# Design review: a minibinder for NADH-quinone oxidoreductase subunit C

A helical tryptophan, with a glutamate one turn away, marks this site on NADH-quinone oxidoreductase subunit C from Bacillota. The starting binder, 65 residues long, lays its first two helices against it. All structures and outcomes here are computed, not measured.

Target sequence: MSQPLLDKVLNKIEELSGLEVVIESKLNFEEPFLIIDSENWKADIPQMLRDDEELRFDFLCCLTGVDYEEHMEVIYNFYSMELDHYLCIKVKTPRSNPKVISVQPIWRTADWHEREAYDLLGIEFSGHPNLKRILLDDDWEGHPLRKDYKFNKEEMGLS

Starting binder: SKKEELFYKSEMAQIKRVVKLGKKFGKLSPYLKAFIENIEEHEDEYPKSSKSLQKILKEILKENQ

In silico complex, binder last:
């Protein structure tokens, strides 16, 4: 059952950093779901998620940035191929200075996904080895997935 | 297996996102190539079924050149 997994994840976070780092926890469609503030999302938590023998989140399925106008989030979908279980973590960051740690040293597949979120949303990933644009040209102005971004024909390659 | 099916669904959703964004910004070919290269460079962190997804991505790239 998914509730024992949620409880297990929460207990291990409590042992490591204290439960106050978790803003919200619940089952979402019977899968564990957590919200953590970016100030409390330090490398020890994701490292534990990967290395803990009862958690073993060895596969990062998805890393996505989202602009909610009042704040931004980085959404992580973790899976354990060994233990066959899922975890979703949302890391909240201020929209005015969106910054989270890079998890690329822990899941190397995050390299591309973090660059995508940086490129399109302007979220900084502290410790990423080569954080630069991956889709848009280096001289592209702004971050087009932001909710207040203004498109024009020159930026869409129509000029 | 059920693990491979869930992985496949997740990867198909991600492929659709990549195609949509690539088309929106007129950068589909380089964006697909970058996504394929990331999978290939980190293949040991993906399940075996990722080879089928790489084939799908390469076919999409070929069809949209």
């Amino acid at each position: 059952m998914s509730q024992p997994l949620l409880d297990k994840v929460l207990n291990k976070i409590e042992e490591l950093s204290g439960l106050e780092v978790v803003i919200e926890s619940k089952l979402n469609f019977e899968e564990p779901f957590l919200i953590i503030d970016s100030e409390n999302w330090k490398a020890d938590i994701p490292q534990m998620l990967r290395d803990d023998e009862e958690l073993r989140f060895d596969f990062l399925c998805c890393l996505t940035g989202v602009d909610y106008e009042e704040h931004m989030e980085v959404i992580y979908n973790f899976y354990s191929m060994e233990l066959d279980h899922y975890l979703c973590i949302k890391v909240k960051t201020p929209r005015s200075n969106p910054k989270v740690i890079s998890v690329q040293p822990i899941w190397r597949t995050a390299d591309w996904h973090e660059r995508e979120a940086y490129d399109l949303l302007g979220i900084e990933f502290s410790g990423h080895p080569n954080l630069k644009r991956i889709l848009l040209d280096d001289d592209w102005e702004g971050h087009p997935l932001r909710k207040d971004y203004k498109f024009n024909k020159e930026e869409m390659g129509l000029s | 297996s059920k693990k491979e099916e869930l992985f496949y669904k997740s990867e198909m959703a991600q492929i659709k996102r990549v195609v949509k964004l690539g088309k929106k910004f007129g950068k589909l070919s380089p964006y697909l190539k970058a996504f394929i290269e990331n999978i290939e460079e980190h293949e040991d962190e993906y399940p075996k079924s990722s080879k089928s997804l790489q084939k799908i991505l390469k076919e999409i790239l070929k069809e949209n050149q």

That pair is target W112 and E116. Mutations are always in the binder, and each design is built on, and compared with, the running best.

## E41S

E41, in helix 2, makes no lasting contact with the target. The predicted binding verdict for E41S: improved, so it carries forward. Serine finds no steady partner either, although binder Y31 now rests against target I134. The contacts do not clearly explain the gain.

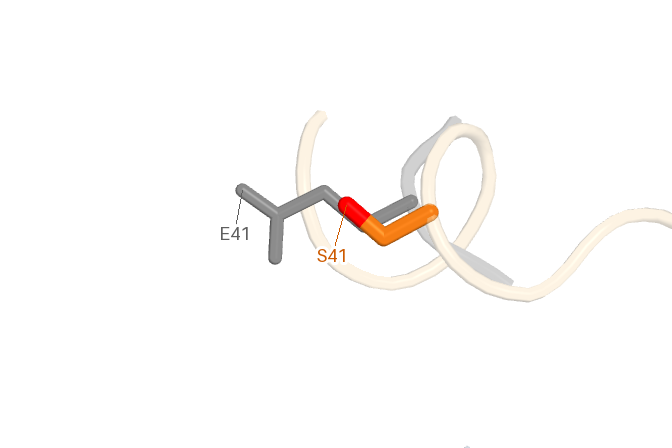
E41S, old side chain gray and new orange, with no target residue (blue in other close-ups) near enough to draw. Only one of the repeated predictions is pictured each time, with dashes for its possible hydrogen bonds; the text follows the consensus of the predictions, so the two can differ.

## R17K and Y31F

R17, in helix 1, forms a salt bridge with target E116. Y31, in helix 2, hydrogen-bonds to that glutamate and lies against target W112, I134 and L135. For the R17K and Y31F variant, we'd expect much weaker binding than the running best's. No reliable pose emerges. Losing both the guanidinium and the hydroxyl probably loosens the hold on E116, but neither mutation is isolated.

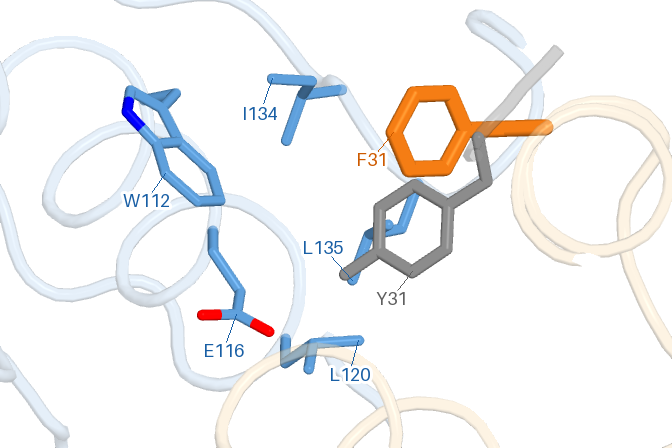
Y31F with target W112, E116, I134 and L135.

## Q14M

Q14, in helix 1, hydrogen-bonds to the backbone of target C61. The computed binding call for Q14M is a large loss. The binder's placement becomes uncertain, perhaps because this version depends on a bond that methionine cannot replace.

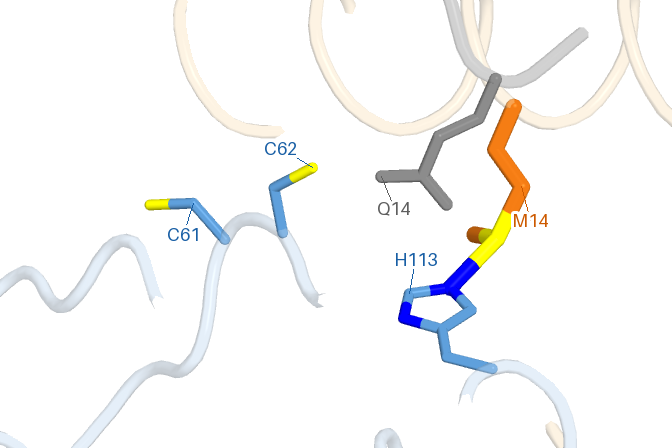
Q14M beside target C61, C62 and H113.

## E45Q

E45, ending helix 2, touches target W107, R108 and T109 and hydrogen-bonds to the backbone of the latter two. Swap in E45Q and the binder is predicted to end up far weaker. It has no dependable pose. Glutamine keeps the shape but drops the charge, suggesting that the carboxylate matters.

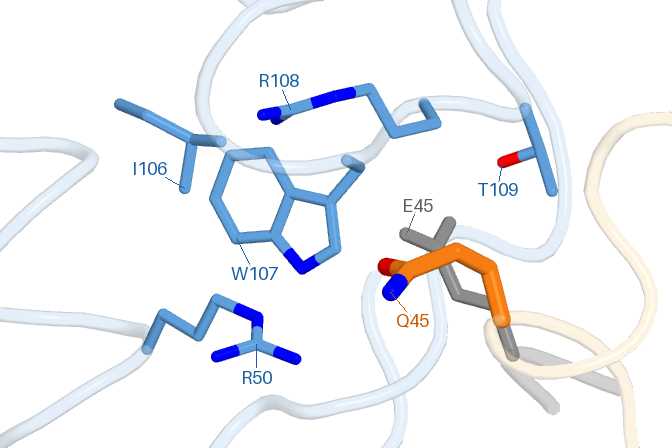
E45Q near target W107, R108 and T109.

## Y31W

Y31W enlarges the ring that meets target W112, I134 and L135, and removes the hydroxyl bonded to target E116. The modelled binding verdict: greatly worsened. No convincing complex forms. Indole can donate a hydrogen bond, but probably not from the same spot.

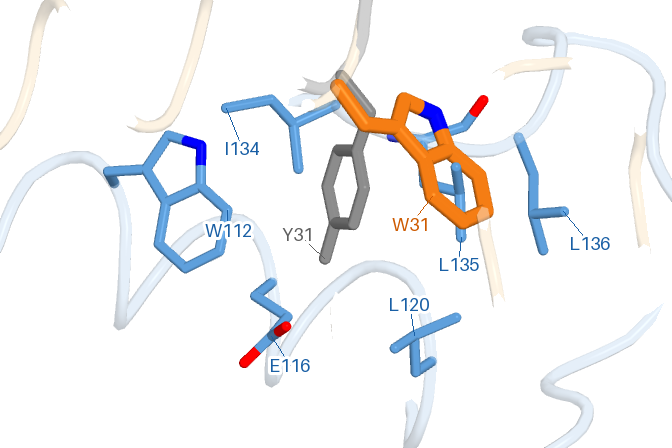
Y31W overlaid on the earlier pose, with target W112, E116, I134 and L135.

## Y31K

Y31K puts a flexible cation where tyrosine spans target W112 and E116. For this variant, we'd expect binding far below the running best's. Its position is unresolved. Lysine could pair with glutamate in principle, but charge seems a poor substitute for a ring holding a hydroxyl in place.

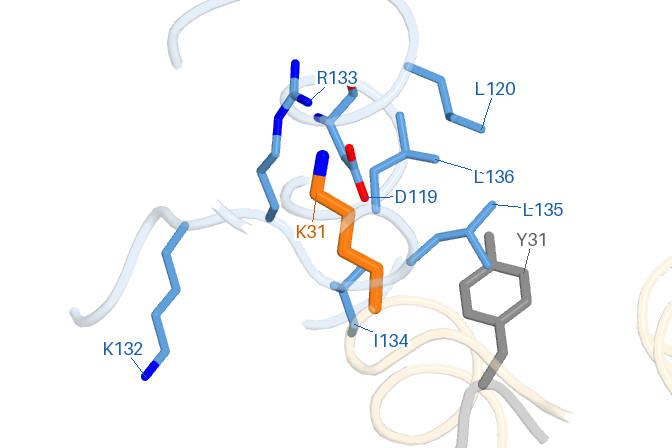
Y31K overlaid on the earlier pose, with target D119, L120, I134 and L135.

## E45H

E45H replaces the carboxylate bonded to the backbone of target R108 and T109 with an imidazole. The predicted binding call is a large loss. No trustworthy contacts remain to inspect. Like glutamine, histidine lacks the negative charge this patch appears to favor.

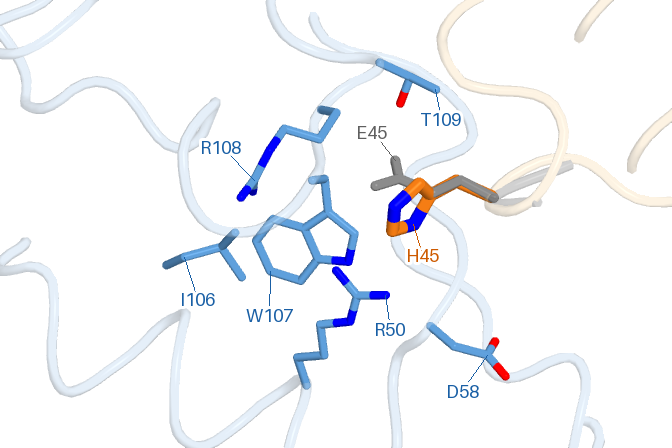
E45H overlaid on the earlier pose, with target W107, R108 and T109.

## L21V

L21, in helix 1, only grazes target E116, L120 and L135. Swap in L21V and the modelled binder ends up weaker. Its pose is uncertain. Such light contacts explain little, though valine's shorter reach and lower helix propensity may both contribute.

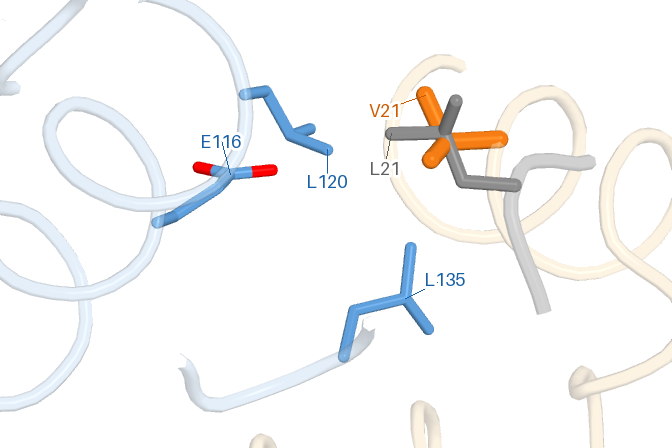
L21V facing target E116, L120 and L135.

## F25V

F25, in helix 1, nestles among target loop residues L135, L136, W140 and P144. The computed binding verdict for F25V: sharply worsened. The binder cannot be placed reliably. Valine is probably too small to fill this hydrophobic pocket.

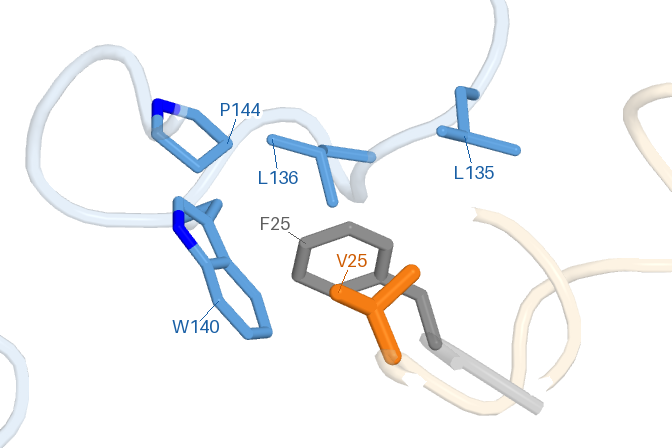
F25V among target L135, L136, W140 and P144.

## L6V and N38Y

L6, in helix 1, touches target Y79 and Y86. N38, in helix 2, contacts target T109 and W112 and hydrogen-bonds to the T109 backbone. With L6V and N38Y, we'd expect stronger binding than the running best's, and both carry forward.

V6 meets target F59 and Y79, while Y38 lies against target D111 and W112. Binder K2 gains a salt bridge to target D84, and binder F7 and S10 reach target M81 and F59, respectively. Among the contacts lost is binder Q14's bond to target C61. Better packing against aromatics may explain the gain, but the credit cannot be divided.

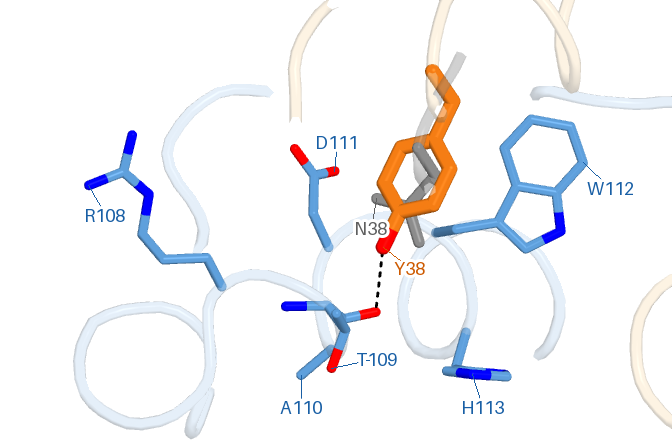
N38Y with target T109, D111 and W112.

## V6I, R17P and E45I

V6 touches target F59 and Y79, R17 pairs with target E116, and E45 engages target R108 and T109. The predicted binding call for V6I, R17P and E45I together is a large loss. No pose is credible. Proline probably disrupts helix 1, and isoleucine removes the carboxylate at 45; either could suffice.

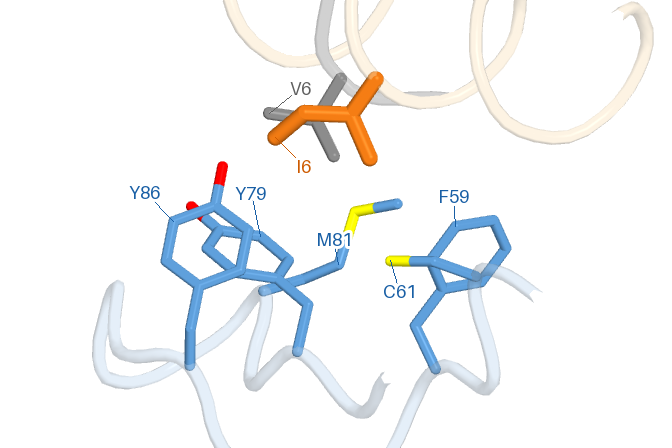
V6I near target F59, Y79 and M81.

## R17V

R17V alone removes the arginine that bridges to target E116. Swap it in and the binder is expected to end up much weaker. It finds no settled placement. The missing salt bridge is the likely cause, although valine also suits helices poorly.

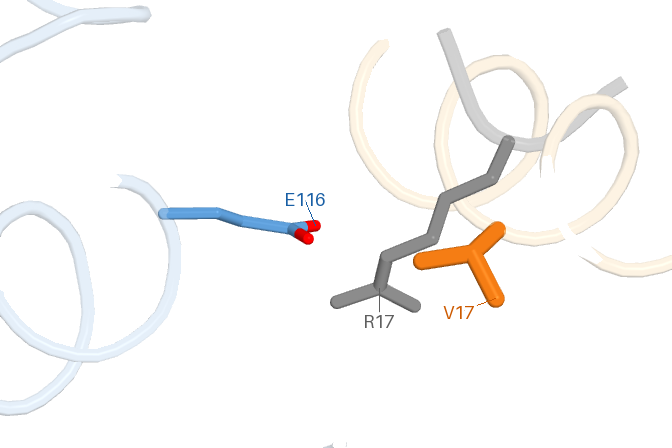
R17V opposite target E116.

## K3W, V6W and K24E

Along helix 1, K3 touches target M81, V6 meets target F59 and Y79, and K24 brushes target L145. The modelled binding verdict for K3W, V6W and K24E: much worsened. The complex is poorly defined. Tryptophan may crowd the target's strands, but the charge reversal cannot be excluded.

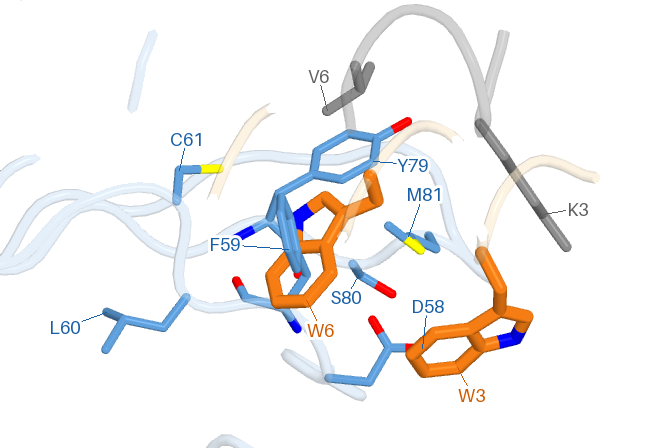
K3W and V6W overlaid on the earlier pose, with target F59, Y79 and M81.

## L21I and F35L

L21 now rests on target E116 and L120, and F35, in helix 2, on target W112. For L21I with F35L, we'd expect far weaker binding than the running best's. No clear pose results. Beta-branching at 21, as with valine, or the lost aromatic ring at 35 could be responsible.

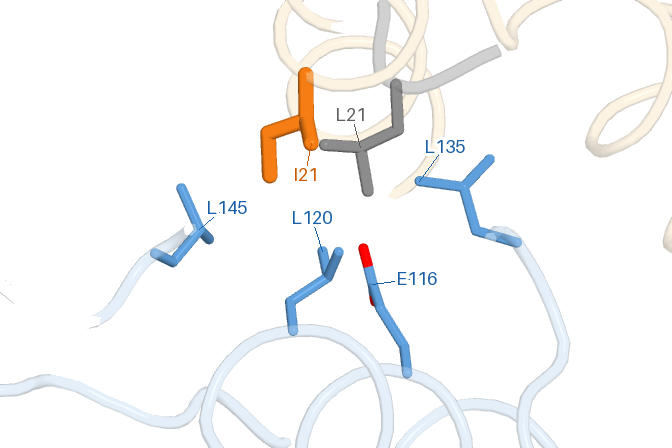
L21I with target E116, L120, L135 and L145.

## L21E, K27G and Y31H

L21 and Y31 both contact target E116, while K27, in helix 2, touches target L135 and forms a salt bridge with target D137. The computed binding call for L21E, K27G and Y31H is a large loss. The placement is unreliable, and each mutation is suspect: glutamate may repel E116, glycine gives up a salt bridge, and histidine lacks tyrosine's reach.

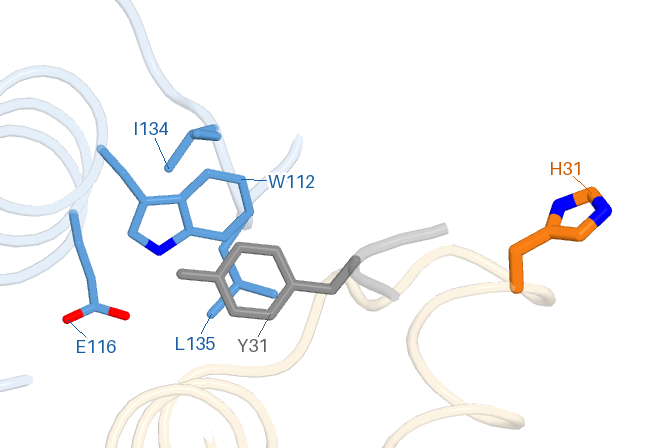
Y31H overlaid on the earlier pose, with target W112, E116, I134 and L135.

## Q14M, H42F and S50T

Q14 now lies against target H113. H42, in helix 2, skims target R108 and D111, and S50, in helix 3, has no steady partner. Swap in Q14M, H42F and S50T and the binder is predicted to end up far stronger, so all three carry forward.

M14 keeps the H113 contact, F42 settles against target R108 and T109, and T50 still has no partner. Binder K2 adds hydrogen bonds to target Y79 and the M81 backbone. Phenylalanine's fuller packing plausibly contributes, though no design isolates it. Q14M, a large predicted loss earlier, may be tolerated because the C61 bond is already gone, or because its companions compensate.

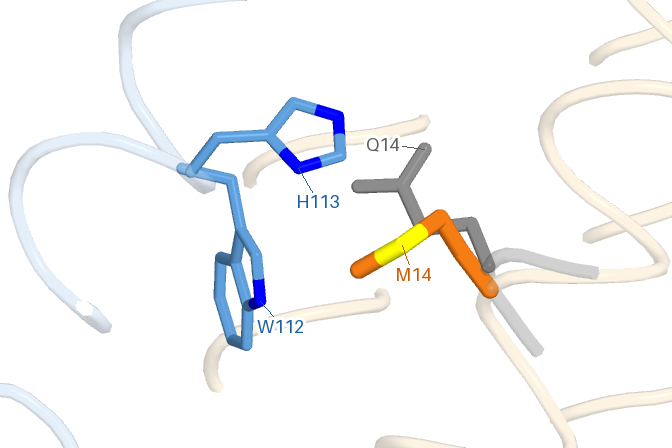
Q14M beside target W112 and H113.

## L21R

L21R puts a long cation where leucine touches target E116 and L120. The predicted binding verdict: steady, so the running best keeps leucine. R21 preserves both contacts and adds a salt bridge to E116. Binder R17 loses its packing there and hydrogen-bonds to the backbone of target L63. Arginine's unbranched stem may stand in for leucine, while sharing the glutamate seems to add little.

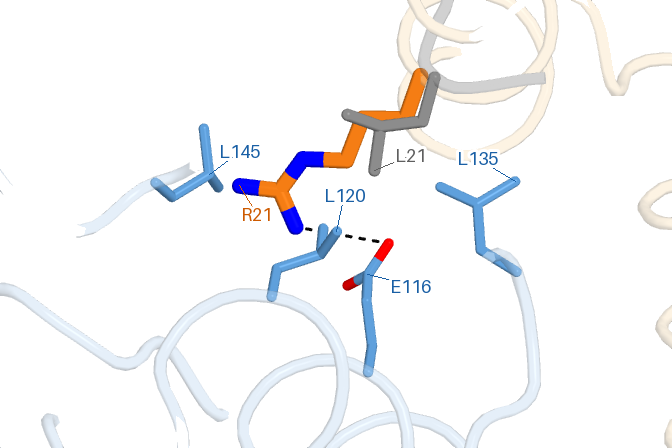
L21R with target E116, L120, L135 and L145.

## The overall best and what the target favors

The best design carries L6V, Q14M, N38Y, E41S, H42F and S50T. Its interface is confidently modelled, and its predicted binding is far better than the starting binder's.

Final sequence: SKKEEVFYKSEMAMIKRVVKLGKKFGKLSPYLKAFIEYIESFEDEYPKSTKSLQKILKEILKENQ

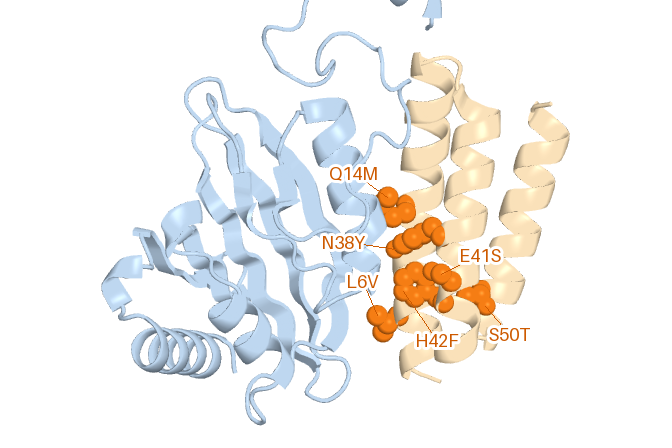
The final complex, target pale blue and binder pale orange, with side chains that differ from the start as orange spheres.

At the center, the predictions favor binder R17 and Y31 holding target E116 through a salt bridge and a hydrogen bond. Binder V18, Y31, A34, F35 and Y38 surround target W112 with nonpolar and aromatic surface. Position 25 appears to need a large hydrophobic side chain for the target's loop pocket, with binder K27 pairing with target D137 nearby. Position 21 accepts leucine or arginine.

Target R108 and T109 are best matched by aromatics at binder positions 38 and 42, though neither is tested alone, and by glutamate at 45, which forms a salt bridge with R108 in the final design. Over target F59, Y79 and M81, the favored arrangement has a compact hydrophobic residue at binder position 6, with binder K2 reaching target D84.

The predictions argue against replacing binder R17, Y31 or E45, shrinking F25, or putting a beta-branched residue at 21. Proline in helix 1 and tryptophans near its start are suspect only from combined mutations. Methionine at 14 appears to depend on context, so reassess it whenever the surrounding interface changes.